# Refining a minibinder against an HPr family phosphocarrier protein

The target is an HPr family phosphocarrier protein from Propionibacteriaceae.

Target sequence: MMSRTVVVADPQGVHAMLVHELCQTADEYSSSVWILTQGNRSSLARAVELLALGIRSGTPVKVVADGIDEAEALAAVCALLEFAP

Starting binder sequence: MSFESEILAALHYLASSGDRELWEEFMRELEEAARAVREAKAAGSEGAAEVARRVERRLLDTFRKLQEKYRRRQ

Modelled complex:
């Protein structure tokens, strides 16, 4: 299990298009991936619940990946969050 | 098959379709579903998970209609 904290770079925060990209990217890996922020948790397998967190631009979020390809999954998801489109 | 997997497949299908109207319609429904979940959680409802499952089911019903609409346009 690996984790990393990143700051959400997208000016619109974690909006529907970014949720789509996050969930599709995480689905390419066998590891489970989820996000922790402000005492809340959401799996990247659950697009509606992830979007419902209402994560805004500039928010620090902890990304957690657990599985055989956890290092690769973590890197890919964190890159989507910390680099602006 | 879990609802989570089906929603991801629906997003992929509509994103891959090239039909901007159908994609935008599904995005609006996704945003509305997320708002319903946020409202249930803010109200302190123990039923927030049940609200999430209900709105996900409705999203899949919407997807089926959009998918059929896409097929008719082919």
């Amino acid at each position: 299990m690996m984790s990393r904290t990143v700051v959400v770079a997208d000016p619109q925060g974690v909006h529907a298009m970014l949720v789509h990209e996050l969930c599709q990217t995480a689905d390419e890996y066998s590891s489970s991936v989820w996000i922790l922020t402000q005492g809340n948790r959401s799996s990247l397998a659950r697009a509606v619940e992830l979007l419902a967190l209402g994560i805004r631009s500039g928010t620090p979020v902890k990304v957690v990946a657990d599985g055989i390809d956890e290092a690769e999954a973590l890197a890919a998801v964190c890159a989507l969050l910390e680099f602006a489109p | 098959m879990s609802f989570e997997s089906e929603i991801l497949a629906a997003l992929h299908y509509l994103a891959s379709s090239g039909d901007r109207e159908l994609w935008e319609e599904f995005m609006r429904e996704l945003e509305e579903a997320a708002r319903a979940v946020r409202e249930a959680k803010a109200a302190g409802s123990e039923g927030a998970a049940e609200v999430a499952r209900r709105v996900e089911r409705r999203l899949l019903d919407t997807f089926r209609k959009l998918q059929e609409k896409y097929r008719r346009r082919q």

All structures and outcomes here are computed predictions, and no binding has been measured.

## Helices 1 and 2 of the binder

The first variant combines E4D, L8R, E31A and A33V. On binder helix 1, Glu4 lies against target Ala45 and forms a salt bridge with target Arg46, while Leu8 rests on target Cys23 and Asp27 and hydrogen-bonds through its backbone to Gln24. On helix 2, Glu31 touches target Ala16, and Ala33 touches target Val48.

When these mutations are modeled, the complex is strongly destabilized, so the starting design remains the running best. No reliable binding arrangement emerges. A charge in place of the nonpolar Leu8 is a plausible cause, but the mutations cannot be judged separately.

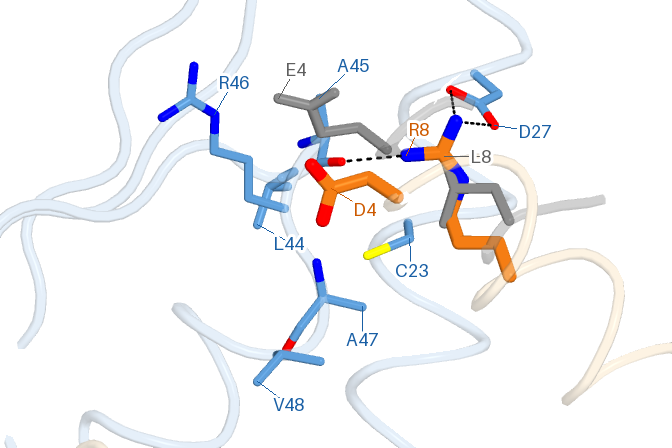
L8R and E4D near target Cys23, Asp27, Ala45 and Arg46, with old side chains in gray, new ones in orange and target residues in blue. Each close-up shows one of several predicted models, with close polar atoms joined by dashes; the text follows the consensus of the predictions, so the two can differ.

R38K changes a helix 2 arginine that hydrogen-bonds to the backbone of target Leu51 and leans on Ala52. This variant is predicted to bind more weakly than the running best, and Arg38 stays. Lysine only grazes target Ala52, and the hydrogen bond is gone. Since both residues are positive, the likely difference is arginine's longer reach and its broad guanidinium group, which suits backbone carbonyls.

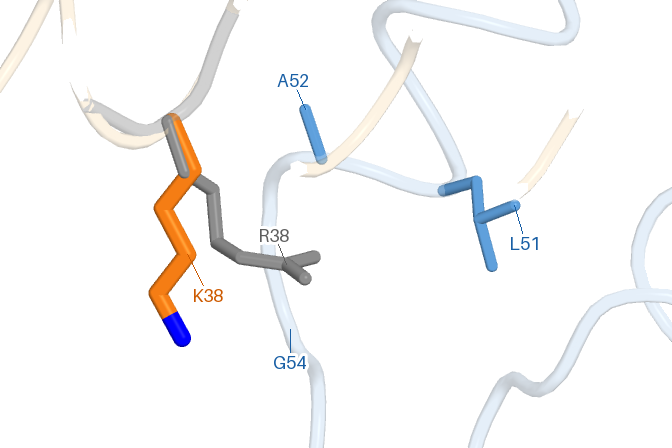
R38K beside target Leu51, Ala52 and Gly54.

L8T alone replaces the leucine that covers target Cys23 and Asp27. Benchmarked against the running best, the variant ranks far lower for predicted binding and is dropped. The model cannot place it on the target with confidence. Threonine is shorter, more polar and less comfortable in a helix, so it probably cannot reproduce leucine's packing.

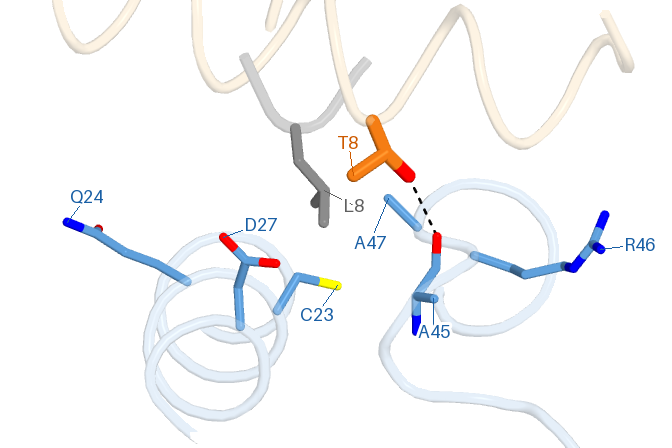
L8T near target Cys23, Gln24 and Asp27.

## The middle of helix 1

H12N alters a binder histidine that only brushes target Gln24. The variant is predicted to bind much more tightly than the running best, and it takes over that role. Asn12 hydrogen-bonds to target His20 and Gln24, and the neighboring binder Leu11 now settles against His20. A compact amide can both donate and accept hydrogen bonds, which appears to suit this polar stretch of target helix.

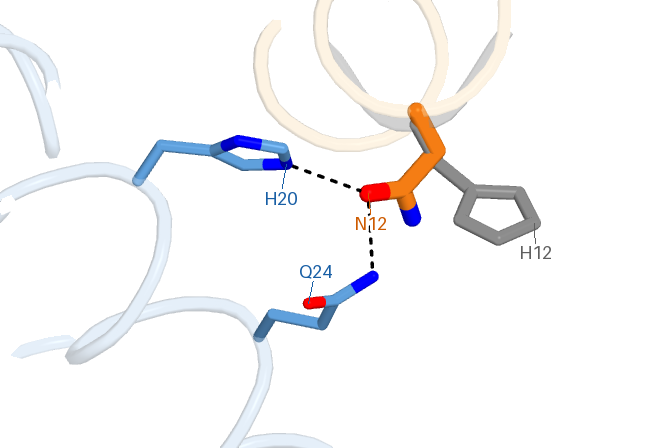
H12N facing target His20 and Gln24.

The next variant adds L8S, A36E, D61R and Y70R to the Asn12 design. Binder Leu8 now sits against target Cys23, Gln24 and Asp27, whereas Ala36 on helix 2 and Asp61 and Tyr70 on helix 3 have no lasting contact with the target.

In the prediction, this looks like a far worse binder than the running best, and none of the mutations is kept. Ser8 just reaches target His20, and the other new residues stay off the interface. Binder Trp23 also loses target His20, Glu31 loses target Ala16, and Arg38 loses its bond to the target Leu51 backbone. Shrinking Leu8 is the likeliest cause, although the other mutations could affect the binder's fold.

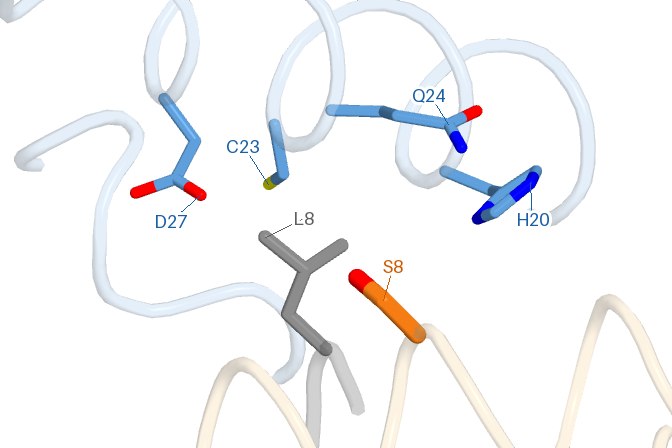
L8S near target His20, Cys23, Gln24 and Asp27.

L8N puts a polar amide in place of the same leucine, against target Cys23, Gln24 and Asp27. Per the model, it probably lowers affinity sharply, so Leu8 is retained. Asn8 makes only glancing contact with target Cys23, and binder Asn12 loses its hydrogen bonds to target His20 and Gln24. This suggests that the leucine holds helix 1 where nearby polar groups can find their partners.

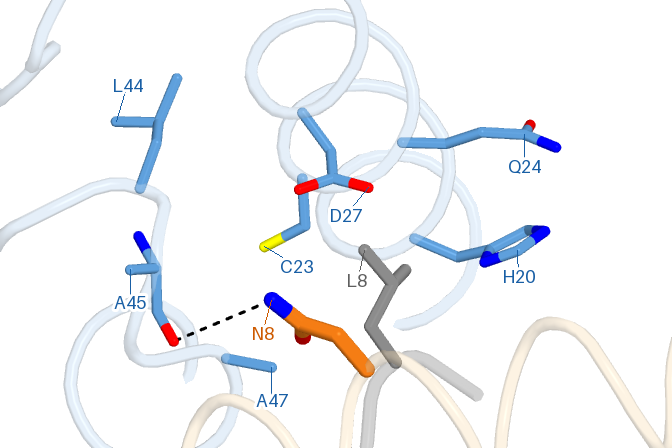
L8N among target His20, Cys23, Gln24 and Asp27.

## Around the target segment from Ala45 to Ala52

A34R replaces a helix 2 alanine that nestles against target Leu51 and Ala52. When A34R is modeled, the complex is severely destabilized, and the Asn12 design remains the running best. No dependable docking is found. The helices probably approach too closely here to admit a long, charged side chain.

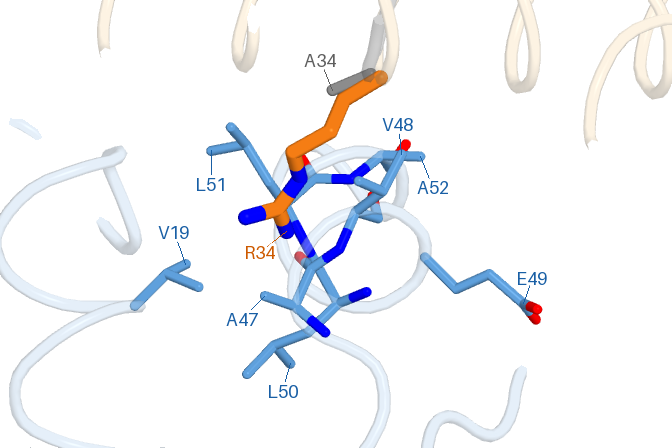
A34R laid onto the earlier design's pose, near target Val48, Leu51 and Ala52.

E4V changes the binder glutamate that, in the running best, lies along target Ala45 and Arg46. The variant is expected to show far weaker binding and is set aside. Its position on the target is uncertain. Valine has no carboxylate to offer this loop, with its arginine and backbone amides, and its branching near the backbone may also strain the start of helix 1.

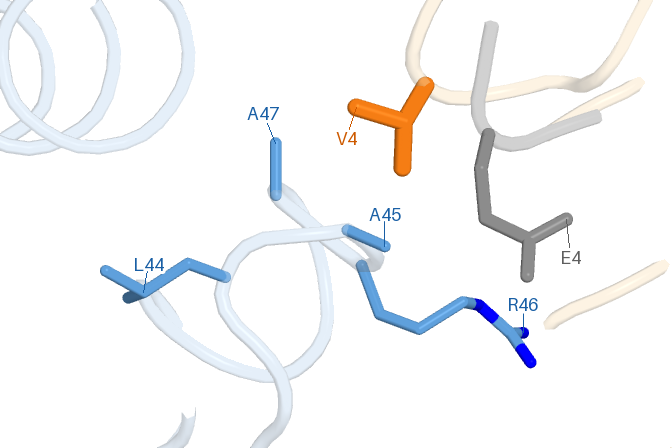
E4V beside target Ala45, Arg46 and Ala47.

L30Y introduces a phenol ring on helix 2, where binder Leu30 contacts target Val48 and Leu51. Against the running best, it ranks far lower for predicted binding and is not carried forward. The model gives no trustworthy complex to inspect. One possibility is that tyrosine's hydroxyl would be buried among nonpolar groups with no room or hydrogen-bonding partner.

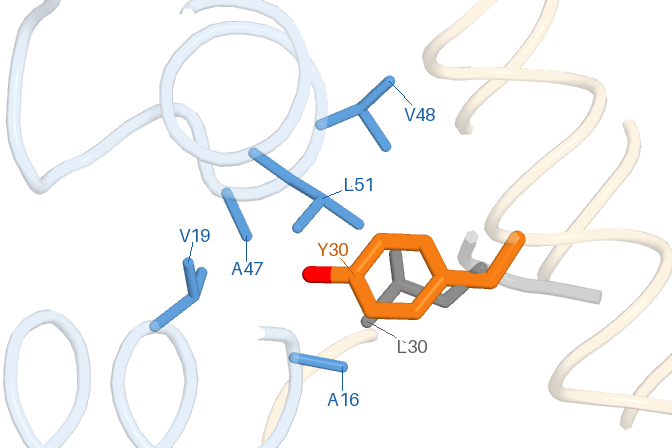
L30Y near target Ala16, Val19, Val48 and Leu51.

L8R, M27R, E31Q and R38H come together next. Binder Leu8 covers target Cys23, Gln24 and Asp27. On helix 2, Met27 rests on target Ala16 and Met17, Glu31 touches Ala16, and Arg38 hydrogen-bonds to the backbone of target Leu51 and Ala52.

This variant is expected to bind much less tightly than the running best, which stands. It has no well-defined binding mode. Nonpolar contacts become charged while Arg38 gives way to a shorter residue, and any of these changes could be responsible.

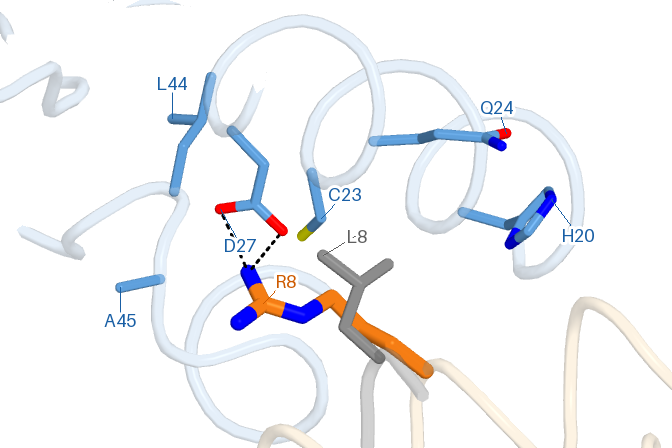
L8R near target His20, Cys23, Gln24 and Asp27.

A34E places an acid at the binder alanine that meets target Leu51 and Ala52. As modeled, it looks like a far worse binder than the running best, and Ala34 stays. The binder adopts a different pose, in which Glu34 forms a salt bridge with target Arg41. Since both charges fare badly at position 34, the original site seems to need a small, nonpolar residue. A new salt bridge is no evidence of improvement when the whole binder has moved.

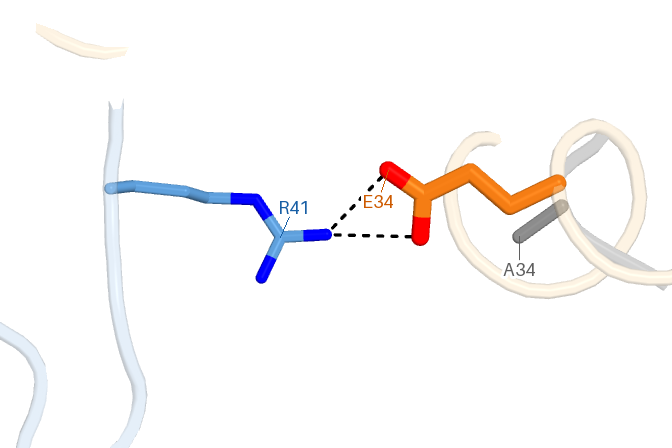
A34E and target Arg41, with the old binder laid onto the new pose.

The following variant spans the binder's helices with L11E, A33M, K41N and L59F. Binder Leu11 lies on target His20 and Ala33 on target Val48, while binder Lys41 and Leu59 lightly touch target Leu53 and Val48, respectively.

Per the model, the combination probably cuts affinity steeply, and it is discarded. No convincing complex forms. Methionine and phenylalanine may crowd target Val48, or glutamate may spoil the packing on His20, but these explanations cannot be told apart.

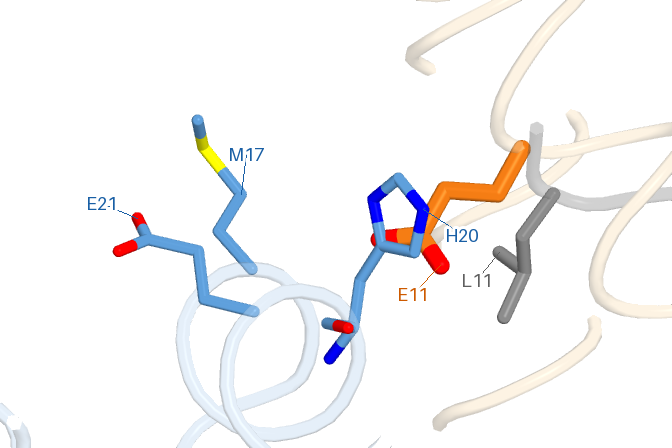
L11E laid onto the earlier design's pose, near target Met17, His20 and Glu21.

E4D, now alone, shortens the binder side chain that lies along target Ala45 and Arg46. When it is modeled, the complex is essentially unaffected, and the running best keeps Glu4. Asp4 maintains both contacts and forms a salt bridge with target Arg46, for no clear net gain. Set beside E4V, this suggests that the acidic group matters more than its exact reach. It also makes E4D an unlikely sole cause of the first variant's result.

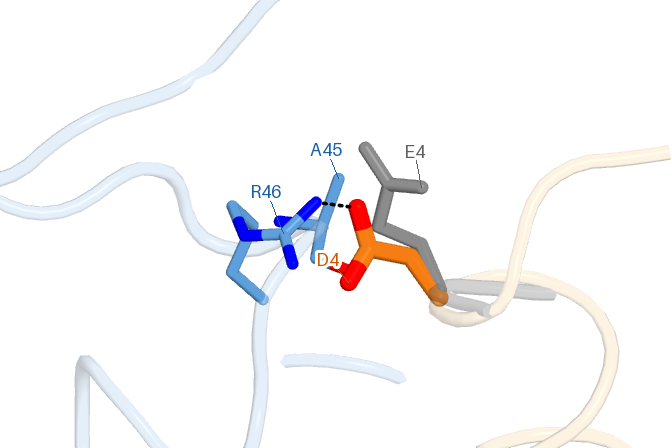
E4D next to target Ala45 and Arg46.

## Helix 2 and the flanking helices

E4M, L8F, E31Y and E56S form the next variant. Binder Glu4 meets target Ala45 and Arg46, Leu8 meets target Cys23, Gln24 and Asp27, and Glu31 meets target Ala16. On helix 3, Glu56 touches target Val48 and pairs with Arg46, but also sits near the like charge of target Glu49.

The variant is predicted to show far weaker binding than the running best and goes no further. The model finds no settled placement for it. Losing the acid at position 4 and the leucine at position 8 fits earlier results, though neither is isolated here.

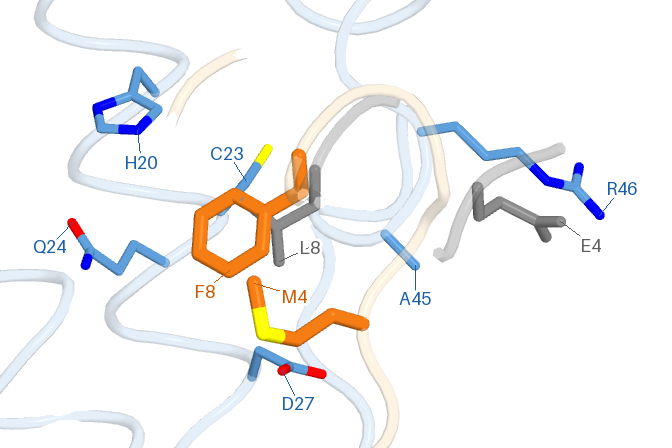
L8F and E4M near target Cys23, Gln24, Ala45 and Arg46.

Another variant joins N12A, E31K, V37F and R38K. Binder Asn12 hydrogen-bonds to target His20 and Gln24, Glu31 touches target Ala16, Val37 rests on target Ala52, and Arg38 bonds to the target backbone at Leu51 and Ala52.

Compared with the running best, it ranks far lower for predicted binding and is rejected. No reliable pose remains. R38K is unfavorable even alone, and here alanine also removes the amide at position 12, while phenylalanine may be too bulky against target Ala52.

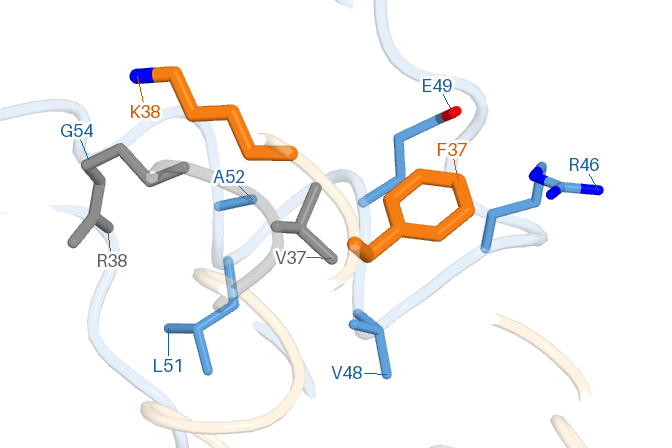
R38K and V37F near target Glu49, Leu51 and Ala52.

L30F returns to the binder leucine that contacts target Val48 and Leu51. This variant is predicted to bind more tightly and becomes the running best, carrying Asn12 with it. Phe30 keeps those contacts and extends to target Ala16, Val19 and Ala47, apparently filling a nonpolar pocket that leucine only partly occupies. Tyrosine differs only by a hydroxyl, so its poor result probably reflects that group and not the ring.

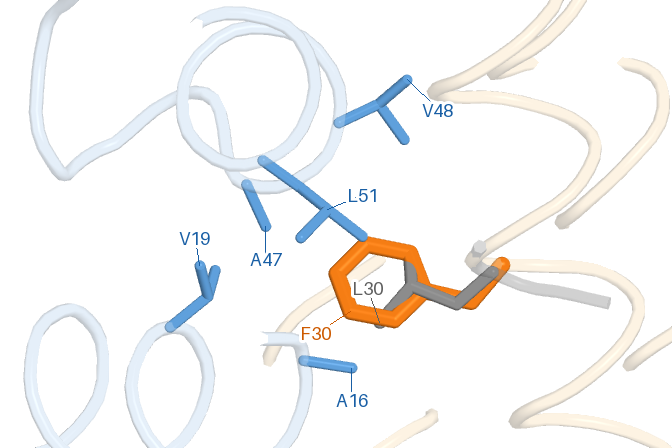
L30F among target Ala16, Val19, Ala47, Val48 and Leu51.

On the Phe30 design, the next variant combines N12H, K41R, E56L and K65R. Binder Asn12 bonds to target His20 and Gln24, and Lys41, on helix 2, skims target Leu53. On helix 3, Glu56 touches target Val48 and pairs with Arg46 while lying close to Glu49, and Lys65 has no lasting target contact.

The modeled variant looks like a better binder than the running best, and all four mutations are carried forward. Binder Arg41 forms a salt bridge with target Glu49. Leu56 keeps the contact with target Val48, giving up the Arg46 pairing but removing a negative charge near Glu49. Binder Glu4 now touches target Val48 and hydrogen-bonds to the backbone there and at Ala47, while Arg65 stays clear of the target.

Helix 1 also gives up some contacts. His12 only brushes target Gln24, Leu11 leaves target His20, and Leu8 no longer packs against target Gln24 and Asp27. Better charge matching around target Glu49 may outweigh these losses, but no single mutation can take the credit.

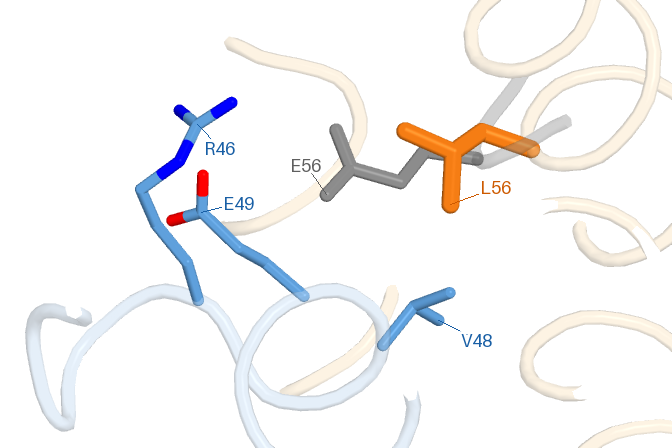
E56L near target Arg46, Val48 and Glu49.

E4A, F30I, E31K and R41K are then applied to this design. Binder Glu4 bonds to the target backbone from Ala47 to Glu49, Phe30 fills the pocket between target Ala16 and Leu51, Glu31 touches target Ala16, and binder Arg41 pairs with target Glu49.

Per the model, these mutations probably reduce affinity greatly, and the running best is unchanged. The variant cannot be docked with confidence. Removing both the carboxylate and the aromatic ring is a plausible explanation, although their separate effects are unknown.

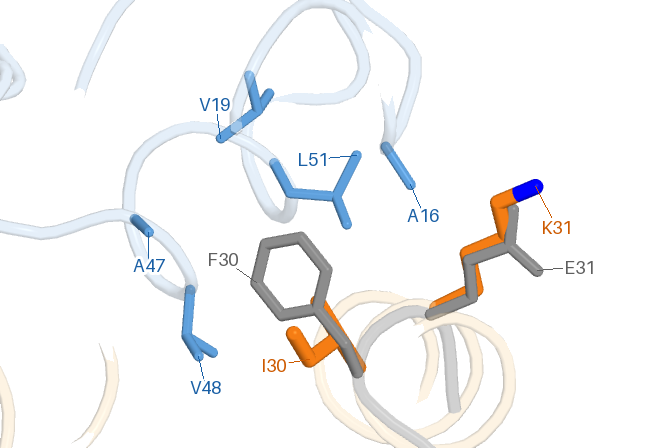
F30I and E31K laid onto the earlier design's pose, near target Ala16, Val19, Val48 and Leu51.

## The interface as a whole

The best design overall differs from the start by L30F, K41R, E56L and K65R, with position 12 back to histidine. It is predicted to bind far better than the starting design, through a confidently modeled interface.

Final binder sequence: MSFESEILAALHYLASSGDRELWEEFMREFEEAARAVREARAAGSEGAAEVARRVLRRLLDTFRRLQEKYRRRQ

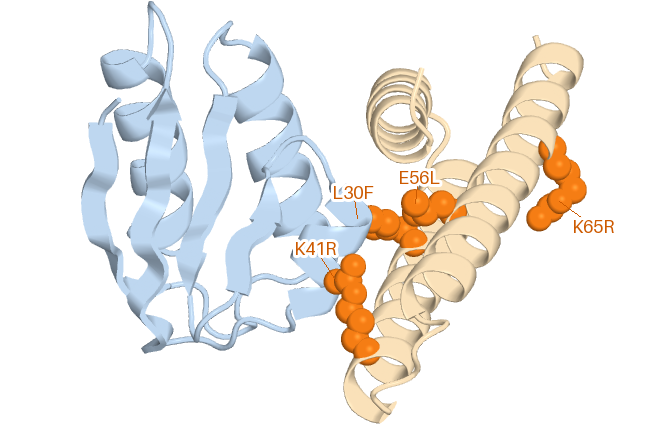
The final complex, with the target in pale blue, the binder in pale orange and side chains that differ from the start as orange spheres.

The predictions favor a nonpolar center on binder helix 2. Phenylalanine at position 30 suits the pocket formed by target Ala16, Val19, Ala47, Val48 and Leu51, and a small alanine at 34 suits target Leu51 and Ala52. Binder Trp23, Met27, Glu31 and Val37 extend the packing over target Ala16, Met17, His20 and Ala52, though none is tested alone. On helix 1, leucine at 8 is consistently preferred against target Cys23.

Around this center, the predictions favor an acid at binder position 4 for the target's Arg46 and nearby backbone, and arginine at 38 for the target backbone around Ala52. Binder Arg41 and Leu56 appear to suit the surroundings of target Glu49, with support only as part of a group. Asparagine at 12 helps against target His20 and Gln24 when introduced alone, but the best design does without it.

The predictions argue against small polar residues at binder position 8, valine at 4, tyrosine at 30, long charged side chains at 34 and lysine at 38.